# Editing a minibinder against altered inheritance of mitochondria protein 41

The target is altered inheritance of mitochondria protein 41, from Eurotiales.

Target sequence: MLRTLRSTSRLSLSPVRWNSTASPASPPLMARIRSDLKVAMRAKDTARLNVLRALISETNNSTKTSSPIQTDLQLLSLIRKRVAAAKEAANQFAEADRPDLKEKEDAQVAILEEYAGKVETMSLEDIKAVVSQEVSKLKEAGKKVEVGGLLKSLFAPGGALDGKPAERAEVAKIAKEAVASV

Starting binder sequence: MEEEFNREDFEFFMRQMEKLFRSLAPDNKRLREKYGRKLEKIERKGEKTGSFEEFIEELDRLMDEFLEELERQ

Predicted complex (target, then binder):
């Protein structure tokens, strides 16, 4: 009897916003990675097992940070970071005359690049075209063209790259080059 | 049809499951111990039966169970 007054305001919302709050988003590619982990186990593919466990681990750990990996584009960024690290390690092993260890790093790179290739992204040409248009737009508006402002304009809500499958690192690189050419 | 099951393969799969638990639950000792005990039961059963198909099927189910529980953490 005493607590009846709380129920009325919530129940007045006909279609409730509550129907999708339980599950955190995860990259669609992660389902493939989990399935491939089992295949790699049966095949005794140690190199693939090591790569896939690391990707699952890093993706799961990201949920405890301010930058959770929830989309394939975000997962691609992790994969690219790991490729770069493995290539650097391979170079260092080569310089140390350890071709056995370099070979293991190269195998990891090949597997990582296989999964990177499953993520659709904008081509470099398309990114360059969009960045070039935005530079021209800012110049016509009489605004100073700086890398920070350009990136903010591109990724702002409604901006030319908002919601597009463009890797942030590639866009930043292209933006920096475009600003330098002004 | 069936792969020949031997001790070396058995030990390989046991090591890979242990690595999985350690890698994915580094800060969750309770979870690692829970799934470590389940893995030990599968190990003992596999040693008794010698069936690779049953052993691998149980590992697949254990892996799915672990990954699902990990997502709930």
């Amino acid at each position: 009897m005493l607590r009846t007054l709380r129920s009325t305001s919530r129940l007045s919302l006909s279609p409730v916003r509550w129907n999708s709050t339980a599950s955190p988003a995860s990259p669609p590619l992660m389902a493939r990675i989990r399935s491939d982990l089992k295949v790699a186990m049966r095949a005794k593919d140690t190199a693939r097992l090591n790569v896939l466990r690391a990707l699952i681990s890093e993706t799961n750990n990201s949920t405890k940070t301010s930058s959770p990996i929830q989309t394939d584009l975000q997962l691609l960024s992790l994969i690219r970071k790991r490729v770069a690290a493995a290539k650097e390690a391979a170079n260092q092993f080569a310089e140390a005359d350890r071709p056995d260890l370099k070979e293991k790093e190269d195998a990891q790179v090949a597997i990582l690049e296989e999964y990177a290739g499953k993520v659709e992204t904008m081509s470099l040409e398309d990114i360059k075209a969009v960045v070039s248009q935005e530079v021209s737009k800012l110049k016509e508006a009489g605004k100073k063209v700086e890398v920070g402002g350009l990136l903010k304009s591109l990724f702002a809500p409604g901006g030319a790259l908002d919601g597009k499958p463009a890797e942030r690192a590639e866009v930043a690189k292209i933006a920096k080059e475009a600003v330098a050419s002004v | 049809m069936e792969e020949e099951f031997n001790r070396e393969d058995f030990e390989f799969f046991m090591r890979q499951m242990e690595k999985l638990f350690r890698s994915l639950a580094p800060d969750n000792k309770r979870l690692r111990e829970k799934y470590g005990r389940k893995l030990e039961k599968i190990e003992r059963k596999g040693e008794k039966t010698g069936s690779f198909e049953e052993f691998i099927e149980e590992l697949d189910r254990l892996m799915d169970e672990f990954l699902e529980e990990l997502e709930r953490q």

All structures and binding outcomes described here are computed predictions, not laboratory measurements.

## F12D and K19F

With the starting binder as the template, F12D and K19F in helix 1 are predicted to impair binding. Binder F12 rests against target K44 and L49, whereas aspartate only grazes K44. F19 keeps the binder's contact with target R53 and removes a pairing of like charges, but binder S23 loses its backbone hydrogen bond with target S57. The lost packing at position 12 may outweigh any relief from repulsion. Neither edit is kept.

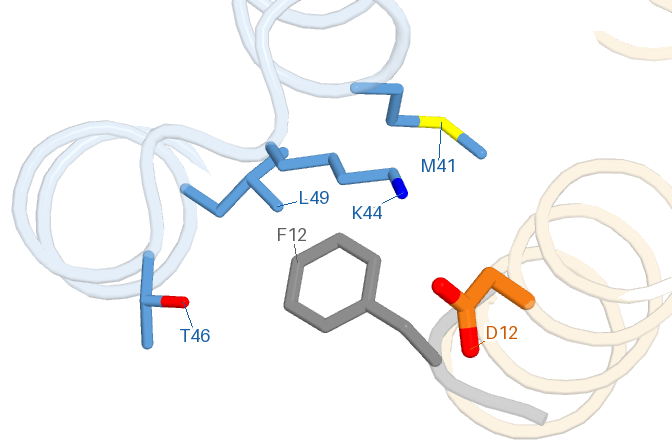
F12D beside target M41, K44, T46 and L49, with the old side chain gray, the new one orange and the target's residues blue. In every panel, a dashed line is a polar contact in that particular model; the text goes by what most predictions agree on, which may be fewer bonds.

## Q16S and L67A

The design carrying Q16S and L67A underperforms badly in silico, and the template stands. Binder Q16 lies against target M41 and L49 and hydrogen-bonds to R53, while serine scarcely reaches them. In helix 3, alanine gives up the contact of binder L67 with target R34. Shortening both side chains probably leaves the interface underfilled, though their shares of the cost cannot be separated.

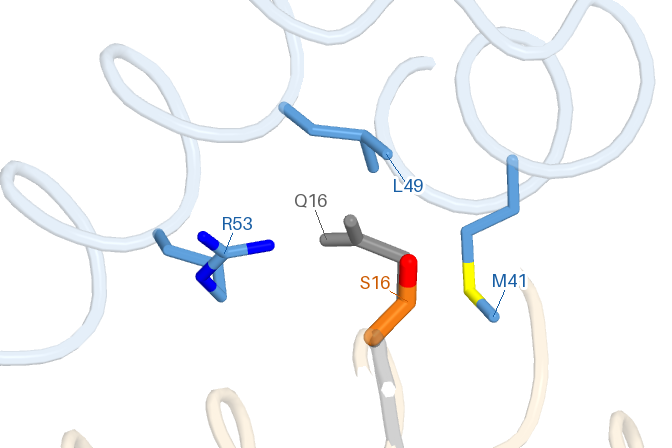
Q16S with target M41, L49 and R53, the old binder superposed on the new pose.

## E58D and M63V

Together, E58D and M63V leave predicted binding about the same and are not adopted. Neither acid at binder position 58 makes lasting contact with the target. At position 63, also in helix 3, methionine touches target L37 and valine touches K38 instead, while binder Q16 loses contact with target M41. Position 63 appears to tolerate a smaller nonpolar side chain.

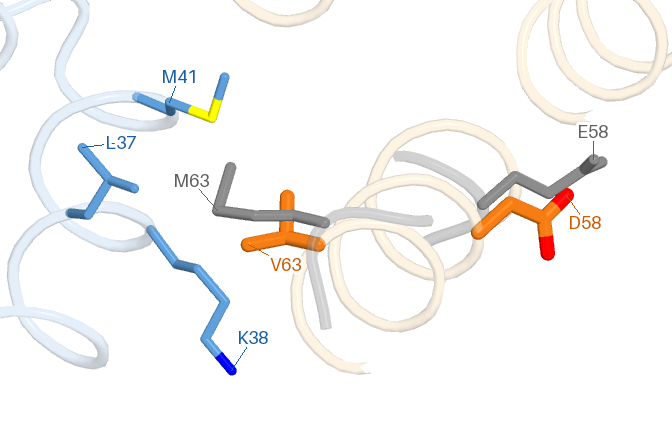
M63V and E58D, shown with target L37, K38 and M41.

## F13I and Q16D

Combining F13I with Q16D is computed to be strongly unfavorable. Isoleucine retains the contact with target M41 but not K44. Binder D16 forms a salt bridge with target R53 and still meets L49, yet no longer reaches M41. The binder shifts, breaking the helix 3 salt bridges from D60 to target R42 and from E71 to target R34. The new ion pair seems poor compensation for this wider disturbance, and the template is retained.

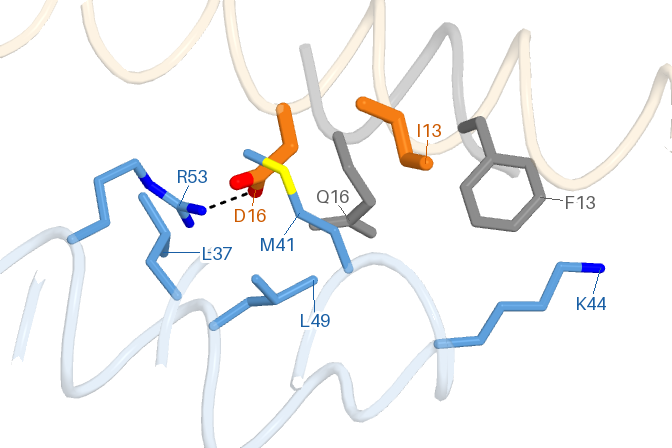
Q16D and F13I with target L37, M41, K44, L49 and R53.

## L20D and E71Q

L20D with E71Q is predicted to diminish binding, so both are discarded. Binder L20 lies along target R53, and aspartate replaces that packing with a salt bridge. Glutamine at binder position 71 forfeits the salt bridge to target R34, leaving only glancing contacts. Arginine has a hydrocarbon stem as well as a charged tip, and leucine may suit it better here, although the lost charge at 71 could also explain the result.

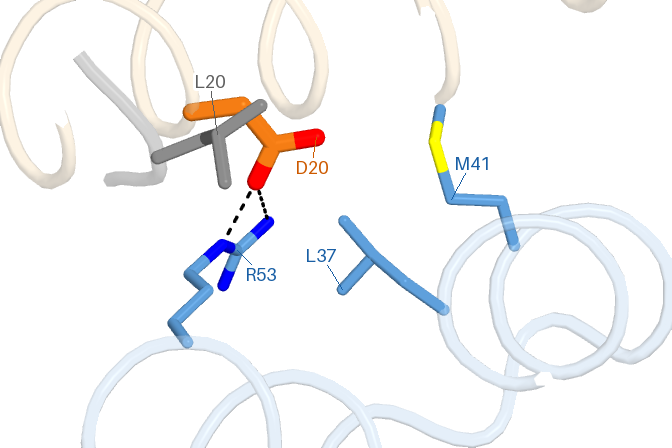
L20D near target L37, M41 and R53.

## L67A and E71R

The design with L67A and E71R is inferior to the template by the score and is set aside. Both original side chains engage target R34, leucine by packing and glutamate by charge, and neither replacement holds a stable contact. The pose moves, and binder L24 parts from target I56. Releasing R34 is a plausible cause, since alanine is short and arginine carries the same charge as that target residue.

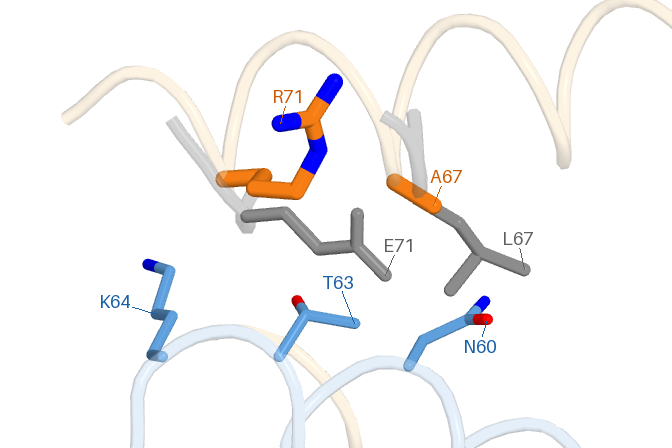
E71R and L67A with target N60, T63 and K64, the old binder superposed on the new pose.

## F13M and S23T

F13M and S23T, both in helix 1, are predicted to improve binding, and this design becomes the template. Binder F13 touches target M41 and K44, while methionine keeps only M41. Threonine loses the backbone hydrogen bond that serine makes with target S57 and merely brushes R53 and S57. Elsewhere, binder E71 gains packing against target R34. Flexible methionine may fit more comfortably than the ring, but the contacts do not clearly explain the gain.

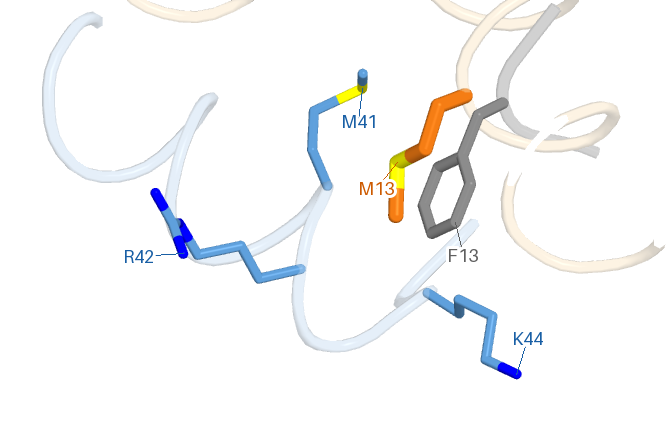
F13M beside target M41, R42 and K44.

## Q16E and K19W

Adding Q16E and K19W gives a design that underperforms the new template in silico and is dropped. Glutamate preserves the packing against target M41 and L49 and turns the hydrogen bond with R53 into a salt bridge. Tryptophan leans on target R53 without lysine's positive charge. These contacts look helpful and do not account for the outcome. The cost of stripping water from a partly buried carboxylate is one possibility, and the bulk of tryptophan is another.

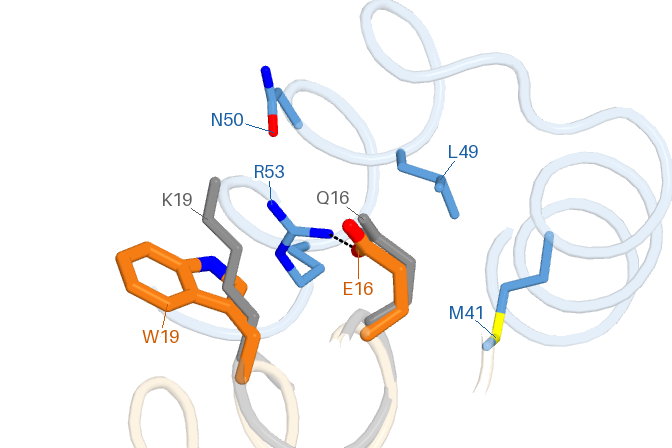
Q16E and K19W with target M41, L49, N50 and R53.

## D60E and L67K

In helix 3, D60E and L67K are predicted to impair binding severely, and the template is unchanged. Binder D60 normally touches target K38 and pairs with R42, while binder L67 rests on target R34. The edited binder cannot be placed with confidence, so its contacts are unknown. Glutamate preserves a charge, whereas lysine introduces a positive one near an arginine, making L67K the likelier source of trouble.

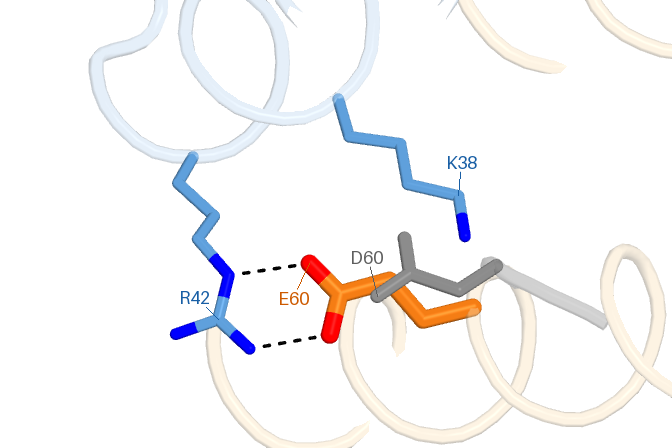
D60E with target K38 and R42.

## D64W and L67E

D64W plus L67E is far inferior by the score and is not carried forward. Tryptophan gives up the salt bridge from binder D64 to target K38 and finds no steady partner. Glutamate trades leucine's packing on target R34 for a salt bridge. Meanwhile, binder L20 separates from target R53, and binder L24 from target I56 and S57. The helix 3 edits thus appear to loosen helix 1 as well.

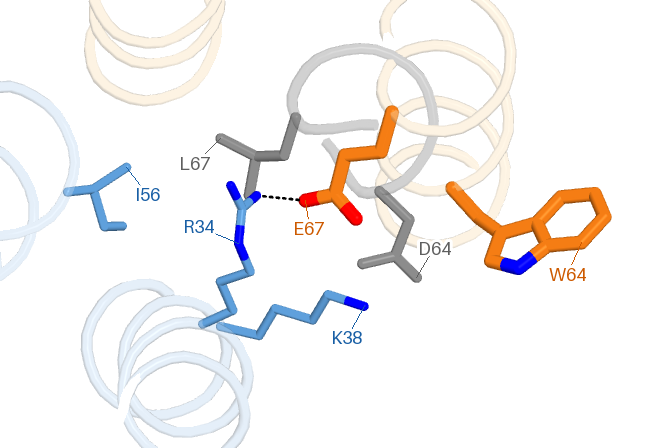
L67E and D64W with target R34, K38 and I56.

## Q16H and L20M

The pair Q16H and L20M is computed to be highly unfavorable, and the template stays. Like glutamine, histidine touches target M41 and L49 and hydrogen-bonds to R53. Like leucine, methionine lies against target R53. Only the packing of binder E71 on target R34 disappears, so the contacts leave this large decline unexplained.

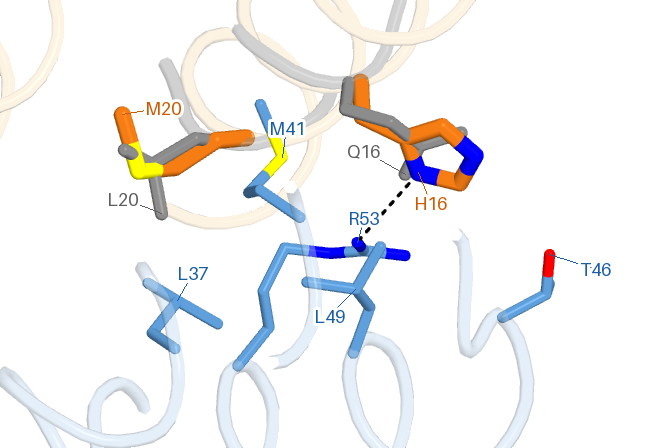
Q16H and L20M among target L37, M41, T46, L49 and R53.

## F12W and D64A

F12W together with D64A is predicted to diminish binding, and neither is retained. The larger ring keeps phenylalanine's contacts with target K44 and L49 and extends to M41. Alanine, however, removes the salt bridge to target K38. As with D64W, losing the acid accompanies a decline, which suggests that it matters, although a poor fit of tryptophan cannot be excluded.

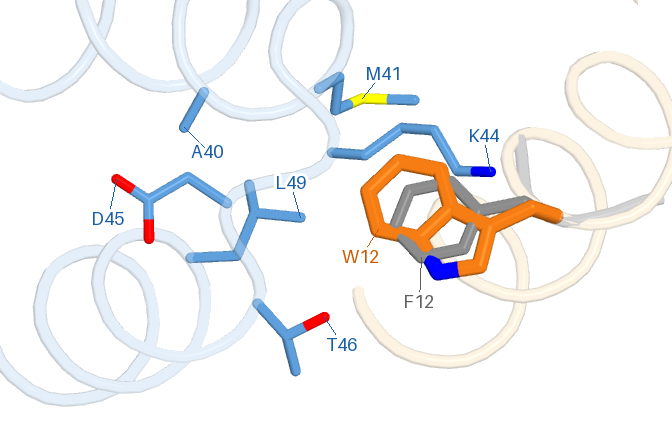
F12W beside target A40, M41, K44, D45, T46 and L49.

## E68D and L70A

With E68D and L70A, the design outperforms the template in silico and takes its place. Binder E68 has no stable partner, but the shorter aspartate forms a salt bridge with target R34. Binder position 70 only skims target N60, before and after. Binder T23 gains packing on target R53 and a backbone hydrogen bond with S57, and binder L67 reaches target I56, though binder E71 loses its packing on target R34. The new ion pair may help seat both helices, but neither edit is tested alone.

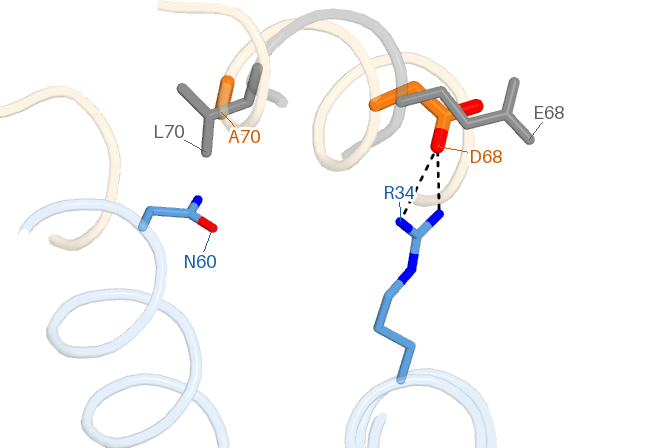
E68D and L70A with target R34 and N60.

## D9A and Q16A

D9A and Q16A make little difference to predicted binding, so the template is kept. Binder position 9 loses its salt bridge to target K44, but neighboring binder E8 takes it over. Alanine at 16 keeps target M41 while giving up L49 and the hydrogen bond to R53. Binder F12 and M13 gain contacts with target M41 and R42, respectively, which may compensate. The Q16 hydrogen bond seems dispensable here, so its loss is an insufficient explanation for earlier declines.

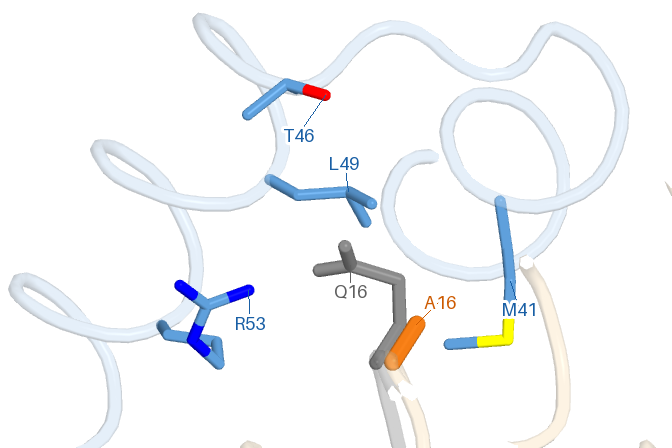
Q16A near target M41, T46, L49 and R53.

## L24F and D60F

Introducing L24F and D60F is computed to be unfavorable, and both are discarded. Binder F24 adds target N60 to leucine's contacts with I56 and S57. Binder F60 spreads over target K38, M41 and R42, and binder E53 and E57 replace its lost salt bridge to R42. Farther along helix 3, however, L67 loses target I56 and E71 loses its pairing with target R34. The rings may gain local contact at the expense of fit elsewhere.

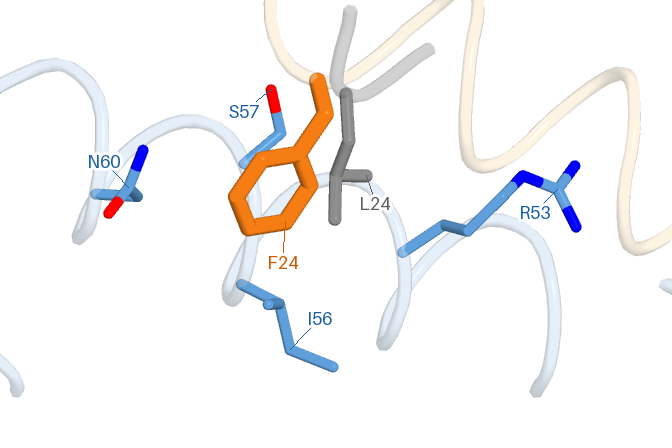
L24F beside target R53, I56, S57 and N60.

## K19Q and D60E

The design with K19Q and D60E is about level with the template in silico and does not replace it. Glutamine still rests on target R53, and removing the like charge brings no evident benefit. Glutamate preserves aspartate's packing on target K38 and salt bridge to R42, which binder E53 now also engages. This tolerance strengthens the inference that L67K drives the earlier decline of D60E with L67K.

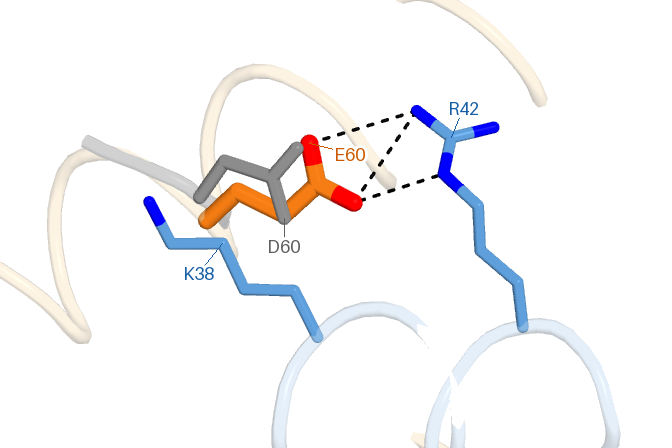
D60E alongside target K38 and R42.

## The resulting design

The best design carries F13M, S23T, E68D and L70A. It is far superior to the starting binder by the score, and its interface is predicted with confidence.

Final binder sequence: MEEEFNREDFEFMMRQMEKLFRTLAPDNKRLREKYGRKLEKIERKGEKTGSFEEFIEELDRLMDEFLDEAERQ

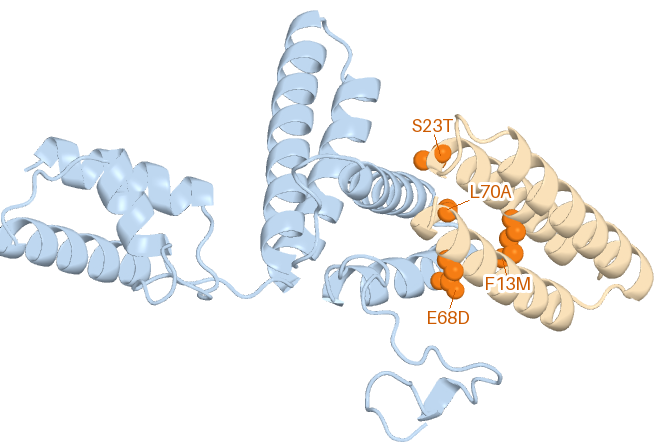
The whole final complex, with the target pale blue, the binder pale orange and side chains that differ from the start as orange spheres.

## What the target wants from a binder

The predictions favor nonpolar packing from helices 1 and 3, bordered by acids facing the target's basic residues. In binder helix 1, F12 covers target K44 and L49, while binder M13, Q16 and M17 gather around target M41. Binder L20, T23 and L24 follow the stretch of target R53, I56 and S57. In binder helix 3, M63 meets target L37 and M41, and L67 spans target R34 and I56. Leucine at 67 looks especially valuable, since every design replacing it fares worse.

The favored charge pattern places an acid at binder position 60 for target R42, aspartate at 64 for target K38 and R34, and acids at 68 and 71 for target R34. Target K44 can pair with either binder D9 or E8.

Because the edits come in pairs, advice on single positions remains an inference. The predictions discourage trading nonpolar side chains at binder positions 12, 20 and 67 for charges, even when a salt bridge results, and removing the acids at 60, 64 and 71. Designs with bulkier aromatic rings at 12, 19, 24, 60 or 64 also underperform. At 16, glutamine is the safest choice and alanine appears tolerated, while serine, histidine and both acids occur only in designs predicted to bind less well.